# Editing a helical minibinder against alkyl hydroperoxide reductase C

Alkyl hydroperoxide reductase C is a bacterial enzyme that breaks down peroxides.

Target sequence: MNFVGHEIEDFKVNAYQDGETKEVTKADVLGKWSIFFFYPADFSFVCPTELEALQDEYENFKQADAEIYSVSEDTEFVHKAWAEASEKIGKIKYHMLADPAGKLARMFDVLDEDAGQAYRGVFIVDPDGKIQSYTINNMGIGRSAAEILRTLQAAQFVREHGDRVCPANWKPGQDSIKPSLDLVGKL

Starting binder, 63 residues: GLSDDDIEDERFALRNALRRLPEIIEEARDRNLDDEDFRQFSAEFRGEFITVAIIAYDLAKNR

Co-folded model of the target and the binder:
Amino acid sequence: MNFVGHEIEDFKVNAYQDGETKEVTKADVLGKWSIFFFYPADFSFVCPTELEALQDEYENFKQADAEIYSVSEDTEFVHKAWAEASEKIGKIKYHMLADPAGKLARMFDVLDEDAGQAYRGVFIVDPDGKIQSYTINNMGIGRSAAEILRTLQAAQFVREHGDRVCPANWKPGQDSIKPSLDLVGKL
Amino acid sequence: GLSDDDIEDERFALRNALRRLPEIIEEARDRNLDDEDFRQFSAEFRGEFITVAIIAYDLAKNR
Repeated sequence: MNFVGHEIEDFKVNAYQDGETKEVTKADVLGKWSIFFFYPADFSFVCPTELEALQDEYENFKQADAEIYSVSEDTEFVHKAWAEASEKIGKIKYHMLADPAGKLARMFDVLDEDAGQAYRGVFIVDPDGKIQSYTINNMGIGRSAAEILRTLQAAQFVREHGDRVCPANWKPGQDSIKPSLDLVGKL
Repeated sequence: GLSDDDIEDERFALRNALRRLPEIIEEARDRNLDDEDFRQFSAEFRGEFITVAIIAYDLAKNR
């Protein structure tokens, strides 16, 4: 199924953030740009490198007015245990969502039902709750936080400038294109 | 009270935690753990054990 342009469904999950547990719902996500960052498991090899990379970019995501929601099938109790045991995970300031019921992972079609774990999916969601871009990587393929940020910023630009598009490798500050039939074959 | 859907959600979560606990134990038994590895496996076991305890209590308490 192609999720681009589709609105996320209602959800209610527990989360770990900065020493505390809390509840996160779709209502908390609407009105903001959001990154849903699925990973297979706490206490694993590839996941901590990715989660740390997201934290290293956290201030850049905040400056772009975006929230980061990491998601795994582990409970908030396992998230807390991990953050207490790992100095790198303990530094994370963004929301660590707990999806032990598999509801979010099924909603985004990234749940391995037999393993009870999510594939490495990243979903960029706009303020209306609509998915703008996503990737899904196999378990051994880590993702680039810098590329997620670049794609988010391109999606924000296109939303703000409805008559423009971002060409390949676009970064903020570079030229954009205003589509026209007169340009076909000339770029 | 829990609805039938809430019960199924909790059963799914419990099954996963109960599967993970023996894997954590076997991994710890298969290696000479340095202090960092021991802390990590110990914390992982604690998180899953708390998960099982809370879900099992919730399911037992009146659906």

The site combined a helix bearing Phe77, Val78 and Ala81 with loops around Phe43, Thr75, Ala101 and Ala115. The binder's first helix lay against target Pro100 and Ala101, with a salt bridge to Lys103, while its second reached Phe43, Thr75, Phe77 and Ala85.

All structures and outcomes here were a model's predictions, not laboratory measurements. Each mutant was built from and compared with the best design so far, called the reference.

## Mutant 1

Changing Gln40 to Val and Thr51 to Ser, both in the binder's second helix, gave a design that ranked better. Gln40 had touched target Ala85 and hydrogen-bonded to its backbone, whereas the nonpolar valine rested against target Phe43. Ser51 retained a hydroxyl, along with threonine's hydrogen bond and packing to target Thr75. Neither edit was tested alone, and both entered the reference.

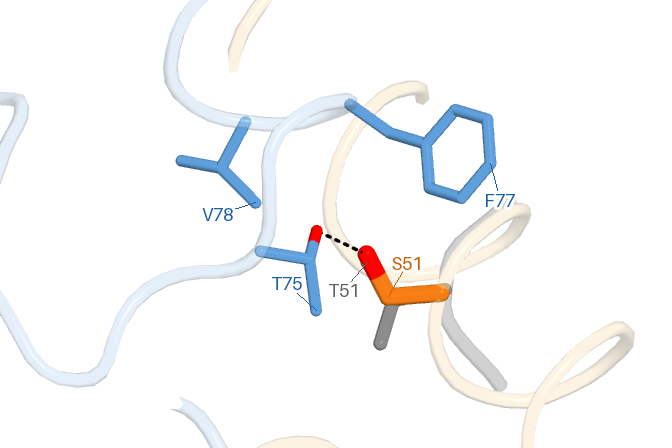
Thr51 to Ser beside target Thr75, Phe77 and Val78, with the old side chain gray, the new one orange and target residues blue. Each close-up shows one of several predicted models, with close polar atoms joined by dashes; the text follows the consensus of the predictions, so the two can differ.

## Mutant 2

Phe12 to Asn, in the first helix, was inferior by the score. The phenyl ring had lain against target Ala101 and Leu111, and with asparagine the binder could not be placed reliably. A small polar amide was probably a poor cover for that nonpolar patch. Phe12 stayed.

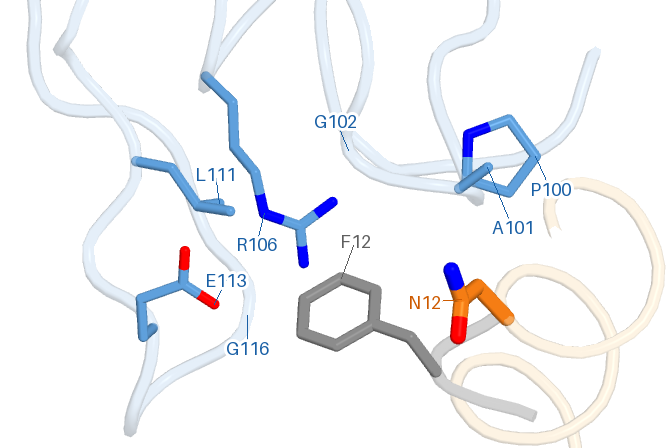
Phe12 to Asn near target Ala101, Arg106 and Leu111.

## Mutant 3

Phe12 to Tyr together with Ile54 to Thr was predicted to be advantageous. Tyrosine kept a ring on target Ala101, lost the Leu111 contact and hydrogen-bonded to the backbone of Glu113. In the second helix, the smaller Thr54 still touched target Phe77. The added hydrogen bond may have helped, although the edits were not separated. This became the reference.

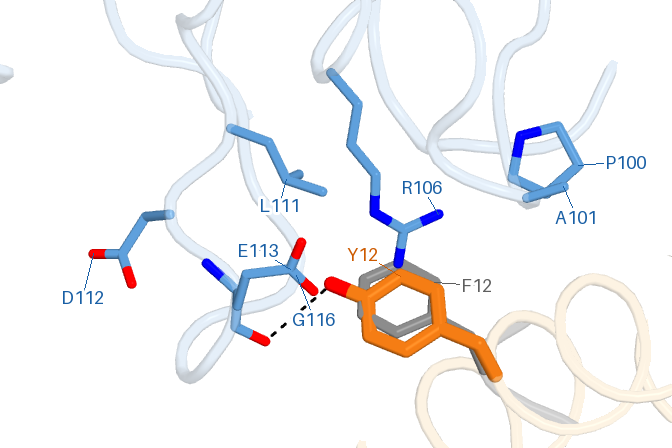
Phe12 to Tyr among target Ala101, Leu111 and Glu113.

## Mutant 4

The combination of Asp9 to Pro, Tyr12 to Met and Arg39 to Gln ranked far worse, and its binding pose was uncertain. It removed the carboxylate paired with target Lys103, the ring on Ala101 and the arginine bonded to the Ala85 backbone. Proline also tends to disrupt helices. Any of these could have mattered, and none of the edits was kept.

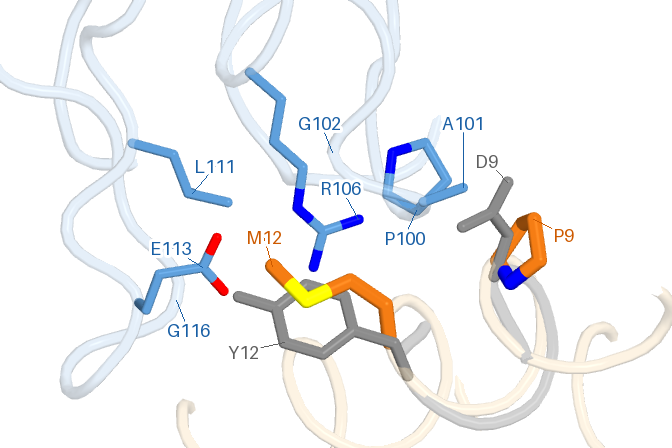
Tyr12 to Met and Asp9 to Pro, with target Pro100, Ala101 and Glu113.

## Mutant 5

Asp9 to Ser with Ala43 to Gly was predicted to be severely damaging. No dependable pose emerged. Serine lacked the charge for Asp9's salt bridge to target Lys103. Binder Ala43 had only grazed target Phe43, Ala81 and Ala85, but glycine could have loosened the second helix. The reference stood.

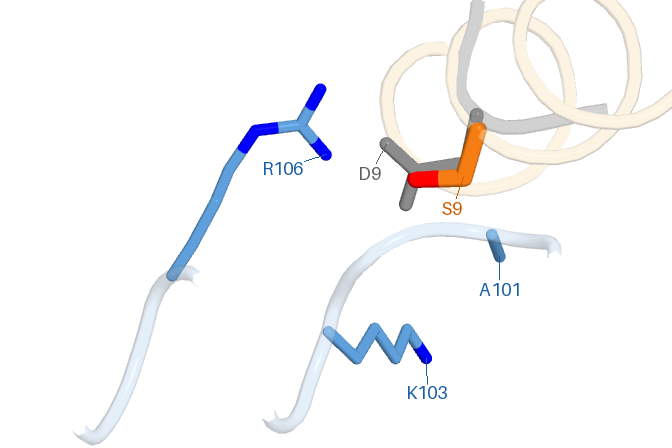
Asp9 to Ser near target Ala101, Lys103 and Arg106.

## Mutant 6

With Val40 to Lys and Ile50 to Phe, the design was far inferior by the score. Valine had sat against target Phe43, while lysine merely brushed that ring, Ala85 and Ser86. Phe50 contacted target Phe77 as isoleucine had. A charge beside the Phe43 ring was a plausible cause, but so was extra bulk at position 50. Both edits were dropped.

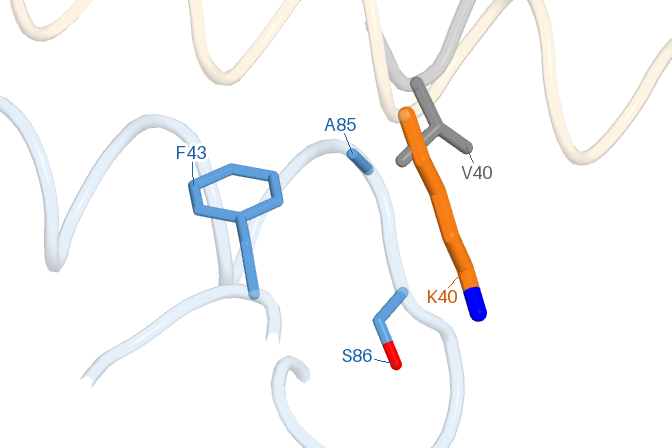
Val40 to Lys beside target Phe43, Ala85 and Ser86.

## Mutant 7

Ala43 to Tyr and Glu48 to Phe together ranked much worse. The binder's placement became unreliable, even though Glu48 had sat near the like charge of target Asp74. Binder Ala43 faced target Phe43, Ala81 and Ala85, where a large ring may not have fitted. The phenylalanine could not be judged separately, and the reference was unchanged.

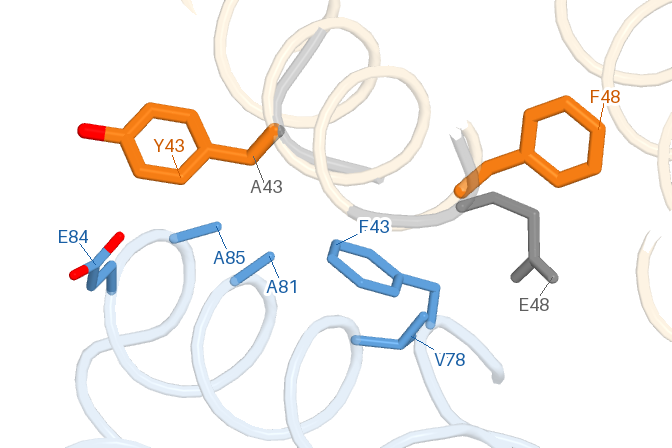
Ala43 to Tyr and Glu48 to Phe, with target Phe43, Val78, Ala81 and Ala85.

## Mutant 8

Two neighboring edits in the first helix, Asn16 to Gln and Ala17 to Gln, were superior by the score. Position 16 only skimmed target Gly116 before and after. Ala17 had lacked a stable partner, but the longer glutamine reached target Thr75. That reach may have offset the loss of hydrogen bonds from binder Tyr12 and Arg15 to the target's Glu113 backbone. Both glutamines were carried forward.

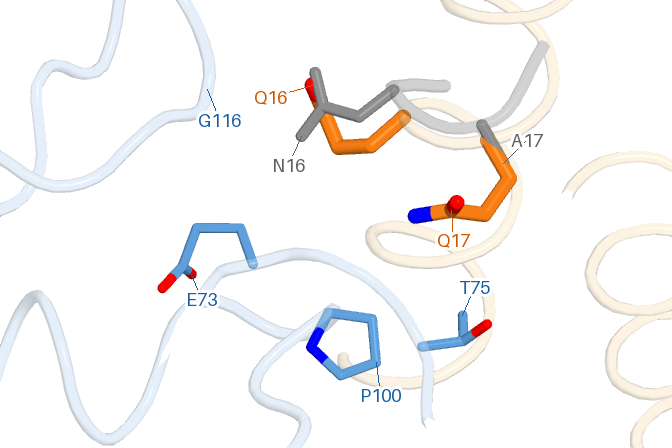
Ala17 to Gln and Asn16 to Gln near target Glu73, Thr75 and Gly116.

## Mutant 9

Asp5 to Glu, Asp6 to Glu and Glu48 to Tyr jointly ranked better. The longer Glu5 formed a salt bridge with target Lys103 that aspartate had not made, while position 6 still had no steady partner. Tyr48 kept the contact with target Val78 and replaced a like-charge encounter with Asp74 by a hydrogen bond.

Both new interactions plausibly helped, although binder Arg20 lost its salt bridge to target Asp74 and its bond to the Gly116 backbone. All three edits joined the reference.

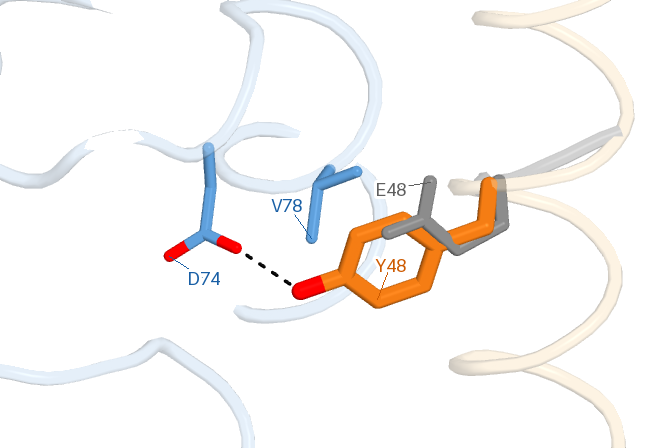
Glu48 to Tyr beside target Asp74 and Val78.

## Mutant 10

Introducing Tyr12 to Phe, Ala43 to Phe and Ser51 to Phe was predicted to be highly damaging. The complex had no trustworthy pose. The edits removed the hydroxyls of Tyr12, by then bonded to target Arg106, and Ser51, bonded to Thr75. Since earlier references had accommodated Phe12, crowding at position 43 or 51 seemed the likelier problem. Nothing was kept.

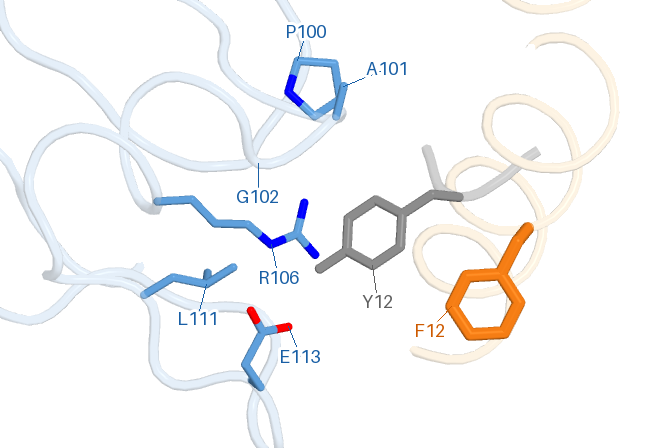
Tyr12 to Phe, laid onto the earlier design's pose, with target Ala101, Arg106 and Leu111.

## Mutant 11

Glu44 to Leu, alone in the second helix, proved superior by the score. Glutamate had contacted only target Phe43, whereas leucine nestled against Asp42, Phe43 and Trp82. A nonpolar side chain probably suited two aromatic rings and a nearby acid better than a negative charge did.

Elsewhere, binder Gln17 and Arg20 gained hydrogen bonds to the backbones of target Glu73 and Asp42, respectively. Tyr12 settled against target Arg106, and binder Ala43 left target Phe43. This became the reference.

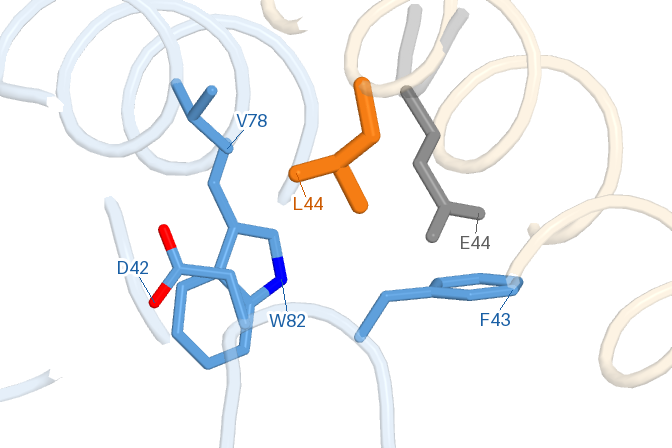
Glu44 to Leu among target Asp42, Phe43, Val78 and Trp82.

## Mutant 12

Ile24 to Gln with Asp37 to Glu ranked far worse. Ile24, in the first helix, had pressed against target Phe43, but glutamine only grazed that residue and Asp42. Position 37, in the second helix, lost its faint contact with the same ring, and binder Arg31 also came away from it. The backbone bonds made by Gln17 and Arg20 disappeared too. The reference was retained.

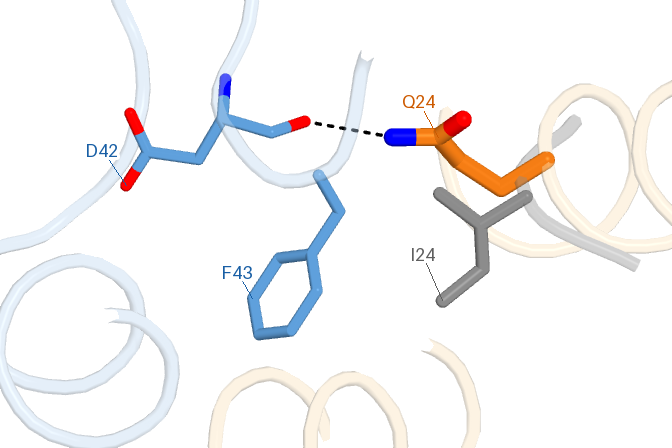
Ile24 to Gln near target Asp42 and Phe43.

## Mutant 13

On its own, Ile24 to Gln was also far inferior by the score. Glutamine made no lasting target contact, and the bonds to the target's Glu73 and Asp42 backbones were again lost. This edit was therefore sufficient for a large drop, probably because a polar amide could not replace isoleucine's hydrocarbon surface against target Phe43. Ile24 stayed.

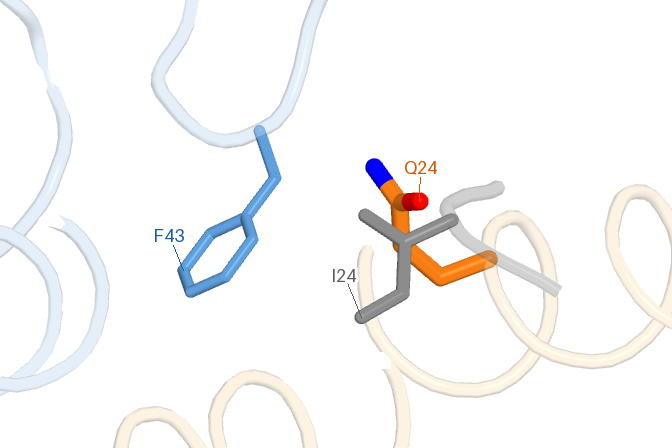
Ile24 to Gln beside target Phe43.

## Mutant 14

Leu18 to Arg, Ile24 to Gln and Asp30 to Thr, all in the first helix, were together predicted to be strongly damaging. Positions 18 and 30 had no consistent target contact before or after, and Gln24 again missed target Phe43. A salt bridge gained between binder Arg46 and target Glu84 did not rescue the design. Losing Ile24 was likely explanation enough, and the mutant was set aside.

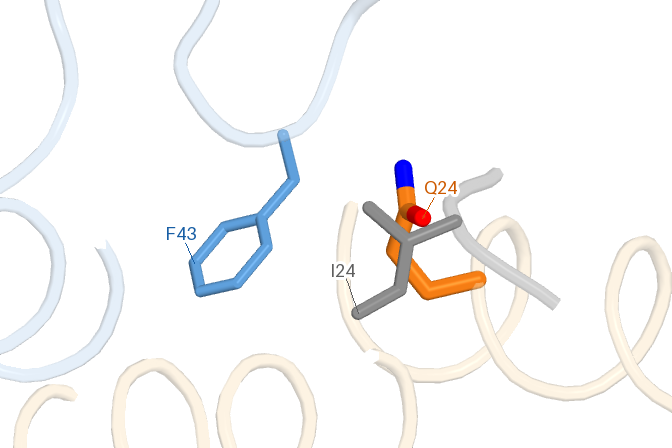
Ile24 to Gln in the triple mutant, with target Phe43.

## Mutant 15

The pairing of Ile7 to Val with Phe41 to Asn ranked much worse. Position 7, in the first helix, had no steady target contact in either form. Phe41, in the second, had rested on target Phe43, and asparagine lost that contact, as did binder Arg31. The missing ring was the likelier cause, though either edit could have disturbed the binder's own fold. Neither was adopted.

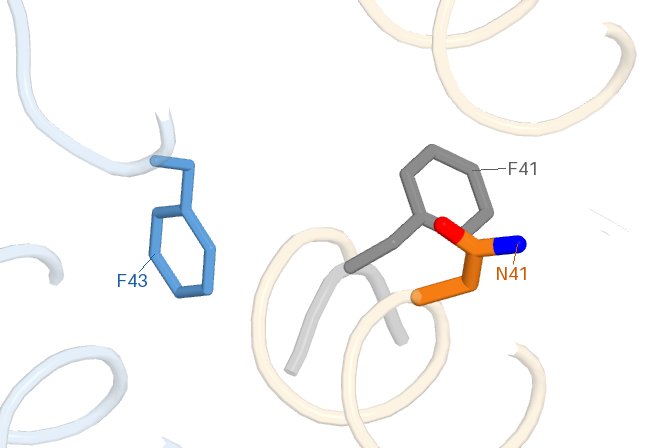
Phe41 to Asn beside target Phe43.

## The final design

Mutant 11 was the best overall, carrying the edits from mutants 1, 3, 8, 9 and 11. It ranked far better than the start, and its interface was predicted with confidence.

Final sequence: GLSDEEIEDERYALRQQLRRLPEIIEEARDRNLDDEDFRVFSALFRGYFISVATIAYDLAKNR

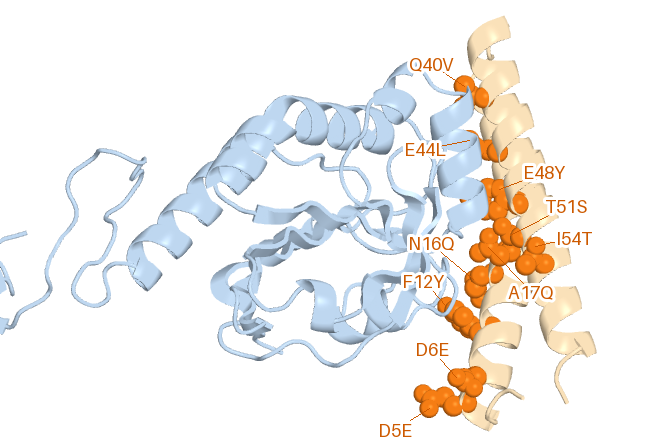
The final complex, with the target pale blue, the binder pale orange and side chains that differ from the start as orange spheres.

## What this target wants

Above all, the predictions favored a nonpolar surround for target Phe43. Binder Ile24, Leu33, Phe41 and Leu44 supplied it, with Glu27 and Arg31 also touching the ring. Single edits supported hydrophobic side chains at positions 24 and 44.

They also favored an aromatic ring at binder position 12 against target Ala101, and acids at 5 and 9 facing Lys103. The best design used Gln17 and a small hydroxyl at 51 to meet target Thr75, and Tyr48 to hydrogen-bond with Asp74. Its Ile50 and Thr54 covered target Phe77, Val40 lay on Ala85, and Arg19 and Arg20 bonded to the target's loop backbones. Many of these preferences rested on combined edits or contacts alone, so they were less certain.

The clearest things to avoid, by these predictions, were polar amides at binder positions 12 and 24. More tentatively, they argued against Asn41, Lys40, losing the acid at 9, bulky rings at 50 or 51, and swapping Ala43 for glycine or an aromatic residue.